The binder covers a surface of the DUF3467 domain-containing protein from a Chloroflexota bacterium where the edge of a β-sheet runs beside a long helix. The sheet edge offers backbone hydrogen bonds, and hydrophobic side chains lie between it and the helix. All structures and binding effects described here are computed, not measured.

Target sequence: MSQPELEPTPVTFNITIADASNLTIHHVNALALRTGSDEFYFTLGVVMPPDQAEITAATEAGHLVAQPVFRFAISRDTMEKFLAVMADQYDQQTTAIKQLRSLSEKTSKEEVSGDE

Starting minibinder, 84 residues: MSEDIIMNFIGALYLIKLELKGINMEKATEKVKEKADEEDRQAIERVAAQFKKNRGKSKDDLEFEFGLEEAAIVARLIREYLNQ

This is the structural model for those sequences.
């Protein structure tokens, strides 16, 4: 009786990130992303509130220019994993906010109706 | 504050995920624009332009430039539309 060869069980580890409290926190409000065959390239930047001269220039140019803050790249495989996790978190968070808002509105309406 | 930035970033990535999955984002953004108020319509138009400029390009050669707050608005609207 032949038994199919089993794949070796890979050794895996939970990943944790060391204390990052001393890292600089960067404010960003703009994202540039470029896809490649093996990697996704991210540039995160900031658009500061413009003064009037900058508004005038931006109106003529049709855009505001973000100042780049930092760049990183991740593999396409890692990006697919991030997208799956992030989309799930986004759906859960958005649904929870809608449910809480709907419940709050329903409770307020019942309270007013009870007064009548 | 950092939670709002994270959710905005996730929203932008959600839009990019939909494009990579083959969702017709030009059509989806047009559909959500039809019912949007004026402020949201401007955000939708700017985000839609990002998908339009990538029309016909390989998925290995896409480029996106988003204001994160606008991307988050559009992501919410697209998610609601697609979940109907």
């Amino acid at each position: 009786m032949s038994q199919p060869e089993l794949e070796p069980t890979p050794v895996t580890f939970n990943i944790t990130i060391a204390d990052a409290s001393n890292l600089t926190i960067h404010h960003v409000n703009a994202l540039a992303l470029r896809t490649g065959s093996d990697e996704f390239y991210f540039t995160l930047g900031v658009v500061m509130p413009p003064d009037q001269a900058e508004i005038t220039a931006a109106t003529e140019a049709g855009h505001l220019v973000a100042q780049p803050v930092f760049r990183f790249a991740i593999s396409r495989d890692t990006m697919e994993k991030f997208l799956a996790v992030m989309a799930d978190q986004y759906d859960q968070q958005t649904t929870a906010i809608k449910q809480l808002r709907s419940l709050s509105e329903k409770t307020s309406k019942e309270e007013v109706s009870g007064d009548e | 504050m950092s939670e709002d930035i994270i959710m905005n970033f996730i929203g932008a990535l959600y839009l990019i995920k939909l494009e990579l999955k083959g969702i017709n984002m030009e059509k989806a953004t047009e559909k959500v624009k039809e019912k949007a108020d004026e402020e949201d319509r401007q955000a939708i138009e700017r985000v839609a332009a990002q998908f339009k400029k990538n029309r016909g390009k390989s998925k290995d050669d896409l480029e996106f430039e988003f204001g994160l707050e606008e991307a988050a608005i559009v992501a919410r609207l697209i998610r609601e539309y697609l979940n109907q």

The binder's strand and adjoining residues pair with the target from N29 to T35. Its first helix lies over the hydrophobic patch, and its fourth reaches target Y90, D91 and T94. Each candidate is made from, and compared with, the current lead, meaning the best design so far.

## Candidate 1: K17Y/R79S

Binder K17, in the first helix, rests on target L83 and A87. Binder R79, in the fourth, touches target Y90 and T94 and forms a salt bridge with D91. K17Y/R79S, compared with the starting design, is predicted to enhance affinity, and this becomes the current lead.

The tyrosine also covers target A84, while the serine hydrogen-bonds to target D91 and T94. A broader ring and a compact polar group may both suit this helix, though their effects are not separated.

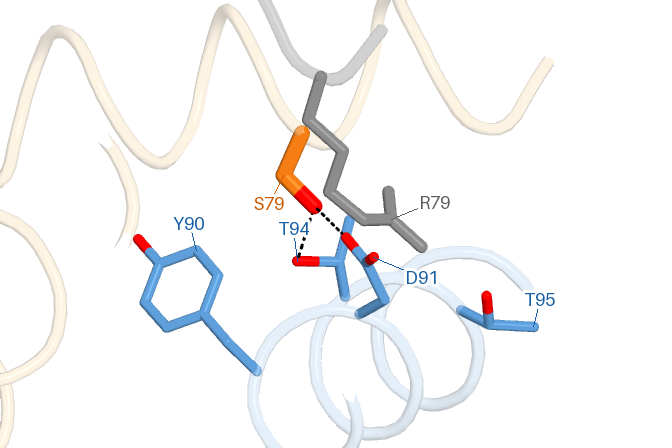
R79S near target Y90, D91 and T94, with the old side chain gray, the new one orange and target residues blue. Throughout, dashed lines are the polar contacts of just the one model drawn; the discussion ignores those that don't recur across predictions.

## Candidate 2: Y17I/L62F/L68M/E80K

Binder Y17 covers target L83, A84 and A87, and loop residue L62 meets target T35. In the fourth helix, L68 lies along target V28 to L31 and E80 touches target T94. In silico, these replacements should lower affinity sharply.

The binder shifts. Isoleucine reaches only target L83, methionine loses target V28 and lysine finds no steady partner, while phenylalanine keeps the old contacts. Thinner packing may explain the decline.

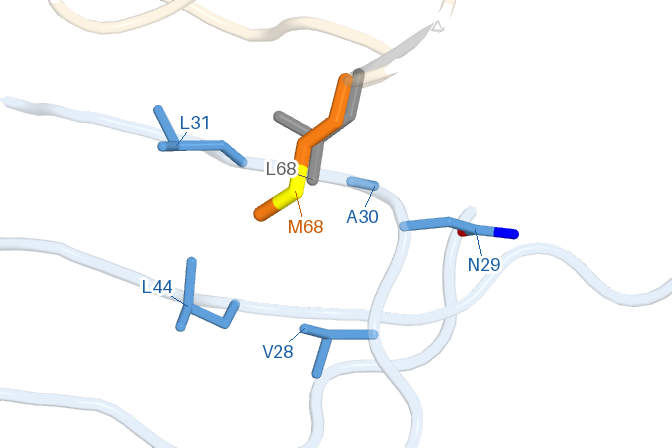
L68M beside target V28 to L31, with the old binder laid onto the new pose.

## Candidate 3: Y14Q/E65H/A75L/S79G

In the first helix, binder Y14 contacts target A87 and Y90 and hydrogen-bonds to D91. Strand residue E65 touches target A32, binder A75 meets target Y90, and binder S79 bonds to target D91 and T94. With all four replaced, the predicted outcome for binding is a large decline.

The pose moves: glutamine reaches target L83 and I97, while the new leucine and glycine only graze the target. Losing the contacts around target Y90 and D91 is a plausible cause.

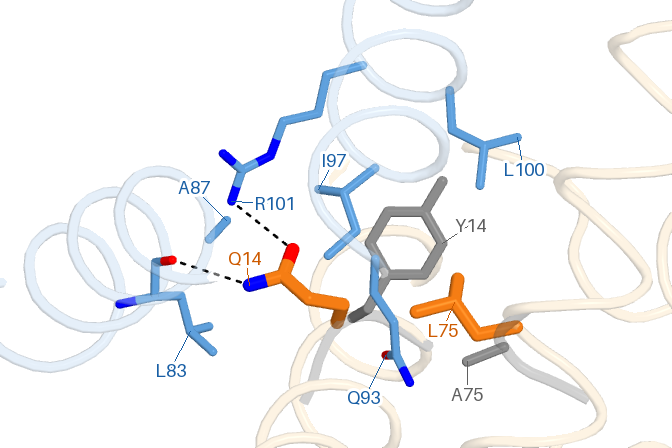
Y14Q/A75L near target L83, Q93, I97 and L100, with the old binder laid onto the new pose.

## Candidate 4: L18K/N24D/A48G/A72G

Binder L18 (first helix), N24 (a loop) and A48 (third helix) have no lasting target contact, and A72 (fourth helix) just brushes target Y90. This set, compared with the current lead, is predicted to enhance affinity, and all four replacements are carried forward.

The lysine forms a salt bridge with target D91, and elsewhere binder D61 gains one with target R34. The other replaced positions gain no contacts, and the source of the improvement remains unclear.

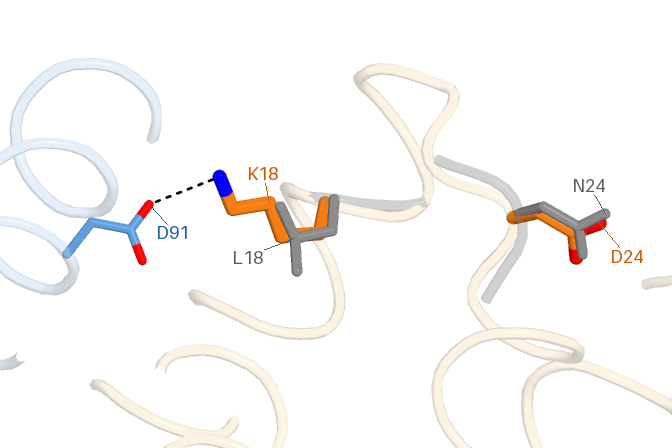
L18K/N24D, shown with target D91.

## Candidate 5: M7Q/Y17K/E65N/E70D

Binder M7, in the first helix, leans on target Y90, and binder Y17 on target L83, A84 and A87. Binder E65 skims the sheet edge, while E70 has no steady partner. In silico, this combination should lower affinity greatly.

Glutamine hardly reaches target Y90, and lysine gives up target A84. Reduced nonpolar coverage of the target helix is the likely cost.

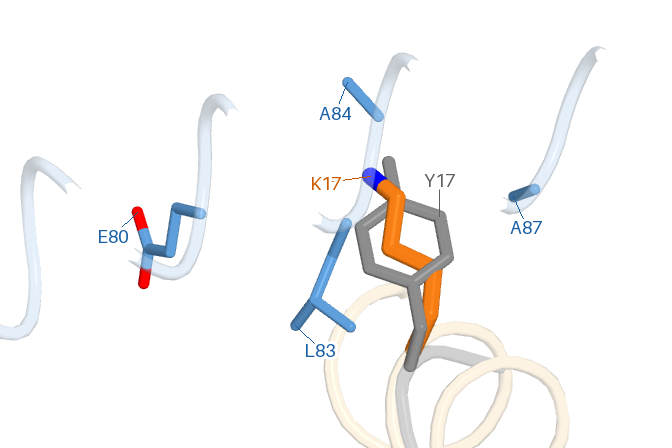
Y17K against target E80, L83, A84 and A87.

## Candidate 6: I5T/E65Q

Binder I5, early in the first helix, has no stable target contact, and E65 lightly touches target L31 and A32. The predicted outcome of replacing both is essentially no change, so the current lead stays.

Threonine grazes target V28 and glutamine settles against target A32, apparently adding too little to matter.

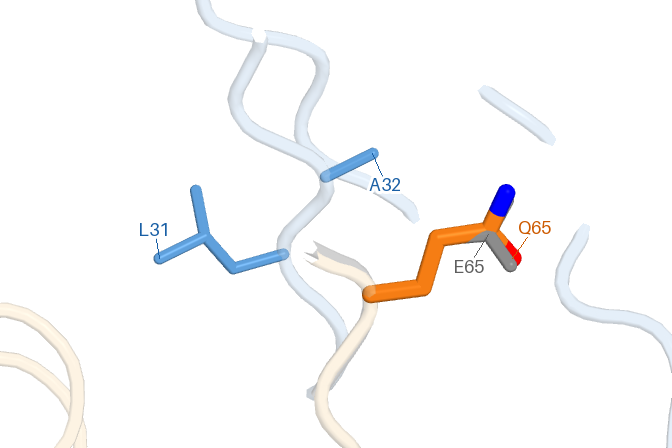
E65Q beside target L31 and A32.

## Candidate 7: E63R/E65D/A75R/R76H

On the binder's strand, E63 forms a salt bridge with target R34 and E65 skims the sheet edge. Binder A75 and the backbone of binder R76 contact target Y90. These replacements are predicted to reduce affinity relative to the current lead.

Binder R63 now places a positive charge next to target R34, and histidine loses the hydrogen bond to target Y90. Binder D65 gains a salt bridge with target R34, but binder D61 loses its own. Charge repulsion probably contributes.

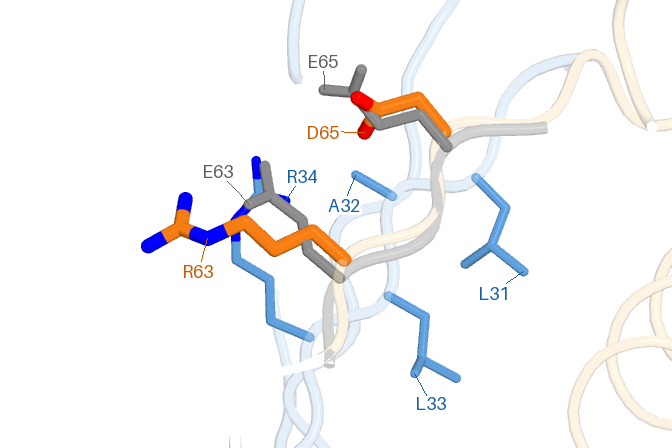
E63R/E65D alongside target L31 to R34.

## Candidate 8: Y17K/D37P/G67N/S79R

Binder Y17 and S79 both sit against the target helix. Loop residue D37 has no steady contact, and strand residue G67 brushes target N29 and A30. In silico, the four replacements should lower affinity markedly.

Lysine retains only target L83. Arginine touches target Y90 and D91 without the serine's hydrogen bonds, and binder Y14 and K18 also lose their hold on target D91. The long side chain may disturb this polar cluster.

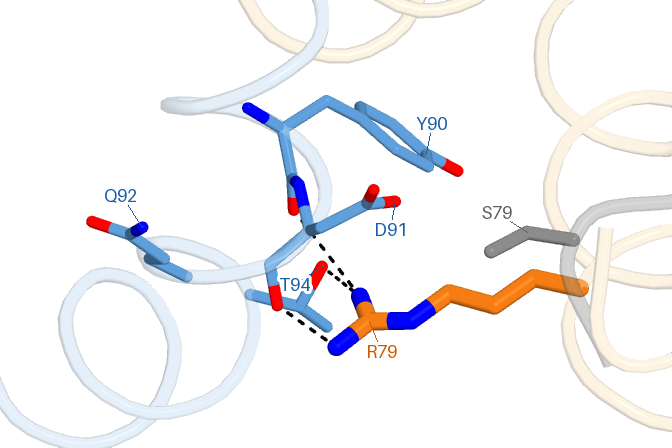
S79R near target Y90, D91 and T94, with the old binder laid onto the new pose.

## Candidate 9: I5T/G67N

Two marginal binder residues are replaced: I5, which lacks a steady partner, and G67, just within reach of target N29 and A30. The modelled outcome for binding is no appreciable change, and neither replacement is kept.

Threonine grazes target V28, and asparagine target N29. This tolerance suggests that G67N is not the main problem in candidate 8.

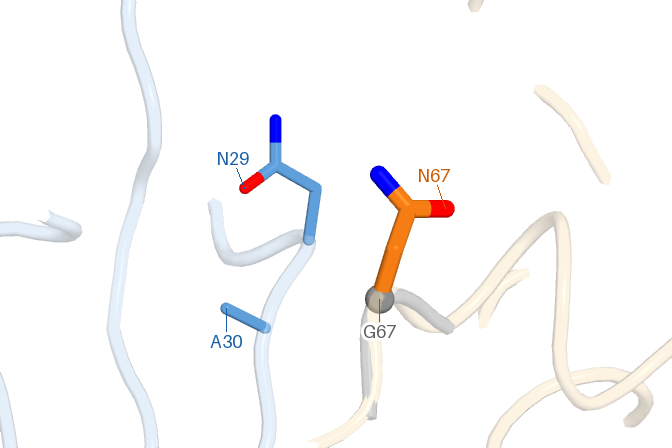
G67N beside target N29 and A30.

## Candidate 10: D60Y/L68Y/A75W/N83R

Binder loop residue D60 forms a salt bridge with target R76. In the fourth helix, L68 covers target N29 to L31, A75 meets target Y90, and N83 hydrogen-bonds to target D91 and K98. Compared with the current lead, this set is predicted to reduce affinity severely.

No reliable binding pose emerges, so the new contacts are unknown. Every replacement adds bulk at the interface, making crowding one possible explanation.

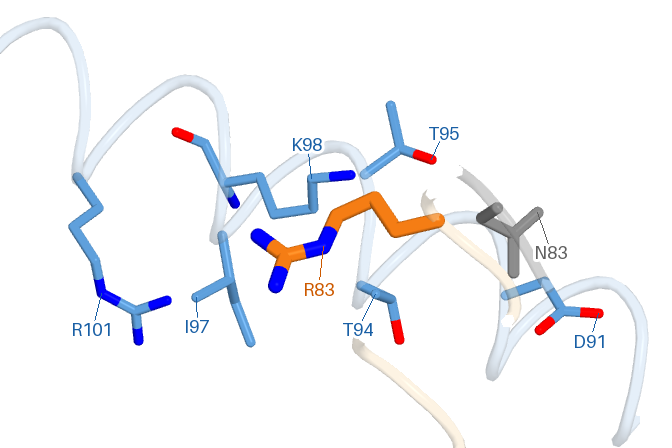
N83R near target D91, T94 and K98, with the variant laid onto the earlier design's pose.

## Candidate 11: Y17F/F66Y

Binder Y17 lies on target L83, A84 and A87, and binder F66 pairs its backbone with target L31. In silico, Y17F/F66Y should lower affinity steeply.

The binder cannot be placed with confidence, so contacts offer no explanation. One ring loses a hydroxyl and the other gains one, which can be costly if buried. Either replacement could be responsible.

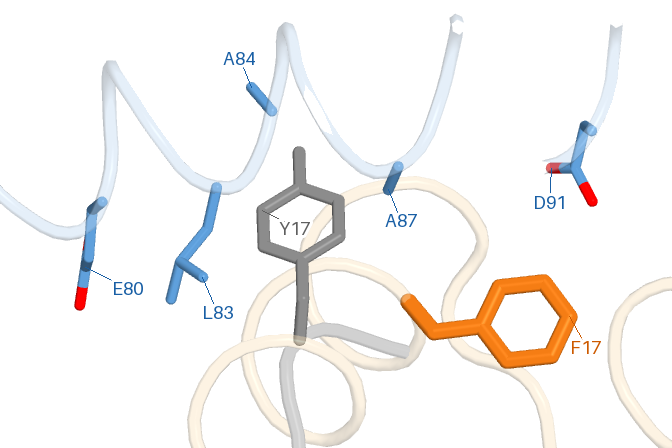
Y17F near target L83, A84 and A87, with the variant laid onto the earlier design's pose.

## Candidate 12: K18M/E65D

Binder K18 forms a salt bridge with target D91, while binder E65 skims target L31 and A32. After both are replaced, predicted binding is about the same, and the current lead stands.

Methionine gives up the bridge and only brushes target A87. Aspartate pairs with target R34 in place of binder D61. The lysine's bridge therefore seems dispensable, unless the aspartate compensates.

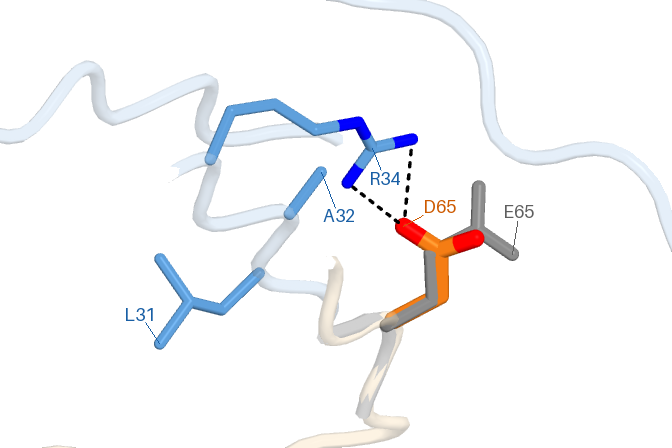
E65D beside target L31, A32 and R34.

## Candidate 13: Y14F/S79F

Binder Y14 and S79 both touch target Y90 and hydrogen-bond to D91, and the serine also bonds to target T94. Y14F/S79F, compared with the current lead, is predicted to reduce affinity substantially.

Both phenylalanines lie against the target helix, but those hydrogen bonds vanish, as does the one from binder N83 to target D91. Nonpolar rings probably leave that carboxylate covered without suitable partners.

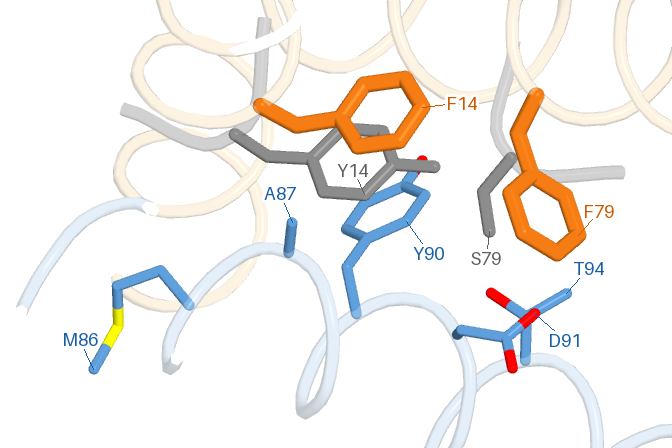
Y14F/S79F around target A87, Y90, D91 and T94.

## Candidate 14: L13W/L20K/G67L/E80Y

In the binder's first helix, L13 nestles among target F42, M79 and L83, and L20 meets target F40. Binder G67 grazes the sheet edge, and binder E80 touches target T94. In silico, these replacements should lower affinity by a wide margin.

Yet each gains contacts: tryptophan with target F82 and M86, leucine with target V47, and tyrosine with target K98 and R101. Lysine pairs with target E80 but approaches the like-charged target R76. Bulk and charge in the hydrophobic patch may cost more than these contacts return.

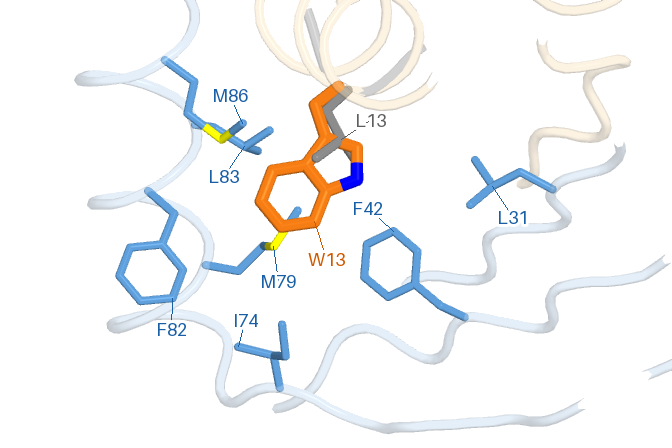
L13W among target F42, M79, F82, L83 and M86.

## Candidate 15: Y14M/F64L

Binder Y14 engages target A87, Y90 and D91, while strand residue F64 rests on target L33 and pairs with its backbone. With both rings replaced, the expected outcome for binding is a large decline.

The resulting pose is too uncertain to interpret. Methionine cannot donate the tyrosine's hydrogen bond, a loss shared with candidates 3 and 13, but F64L may also contribute.

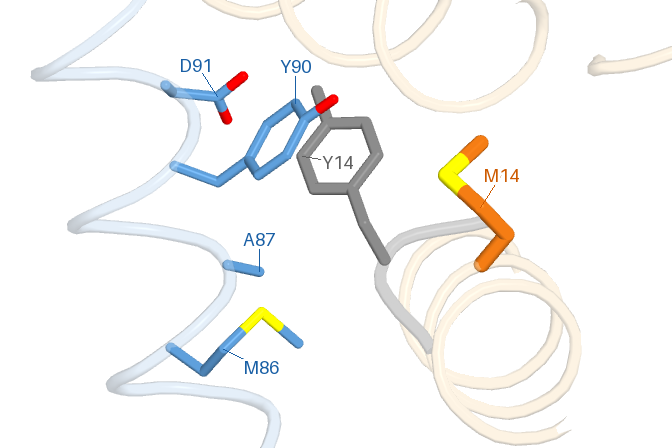
Y14M near target A87, Y90 and D91, with the variant laid onto the earlier design's pose.

## Candidate 16: F64Y/E65Y

Binder F64 lies against target L33, and binder E65 makes glancing contact with target L31 and A32. F64Y/E65Y is predicted to roughly preserve affinity, leaving the current lead in place.

Binder Y64 keeps the backbone hydrogen bond to target L33 but loses the packing, while binder Y65 rests on target A32. Backbone pairing may matter more here than the exact side-chain contacts.

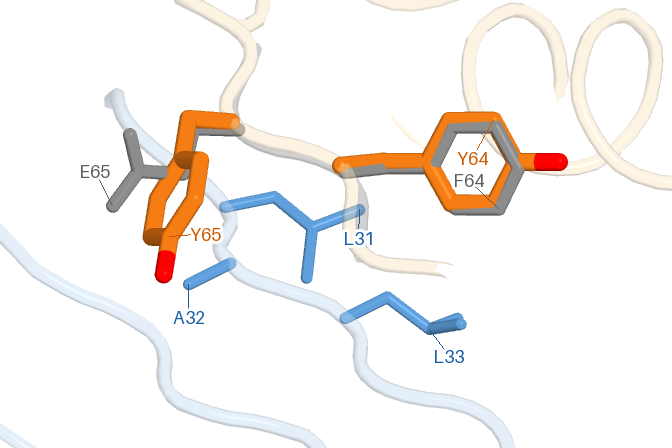
F64Y/E65Y alongside target L31, A32 and L33.

## What the target wants from a binder

The best design overall is candidate 4, which carries K17Y/L18K/N24D/A48G/A72G/R79S and is predicted to bind far better than the start.

Final sequence: MSEDIIMNFIGALYLIYKELKGIDMEKATEKVKEKADEEDRQAIERVGAQFKKNRGKSKDDLEFEFGLEEAGIVARLISEYLNQ

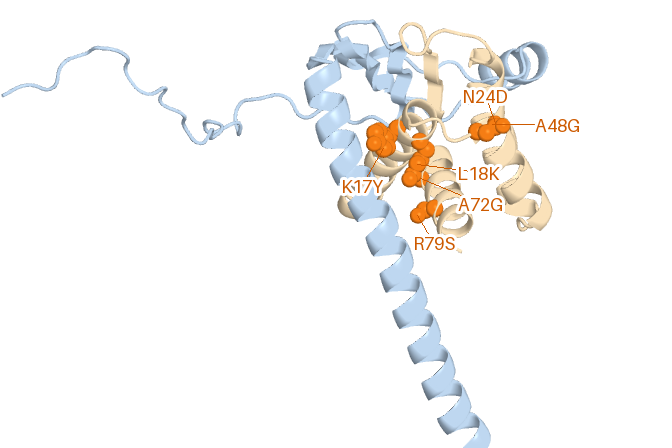
The final complex, with the target pale blue, the binder pale orange and side chains that differ from the start as orange spheres.

Along the sheet edge, the predictions favor backbone pairing from binder L62, F64, F66 and L68 to target T35, L33, L31 and N29. Acidic binder residues at 60, 61 and 63 complement target R76 and R34. Over the hydrophobic patch, the favored design keeps nonpolar binder residues M7, F9, I10, L13, I16 and L20, with Y17 spread across target L83, A84 and A87.

Around target Y90, D91 and T94, the predictions favor hydrogen-bonding side chains at binder Y14, S79 and N83, beside a small A75. Every candidate that replaces binder Y14, Y17 or S79 is predicted to bind far worse, although none changes one of them alone. Binder positions 5, 18, 65 and 67 accept some variation, and 64 accepts tyrosine.

The predictions argue against removing the hydroxyls around target D91, placing positive charge beside target R34, or adding bulk to positions that are already well packed, even when doing so creates more contacts.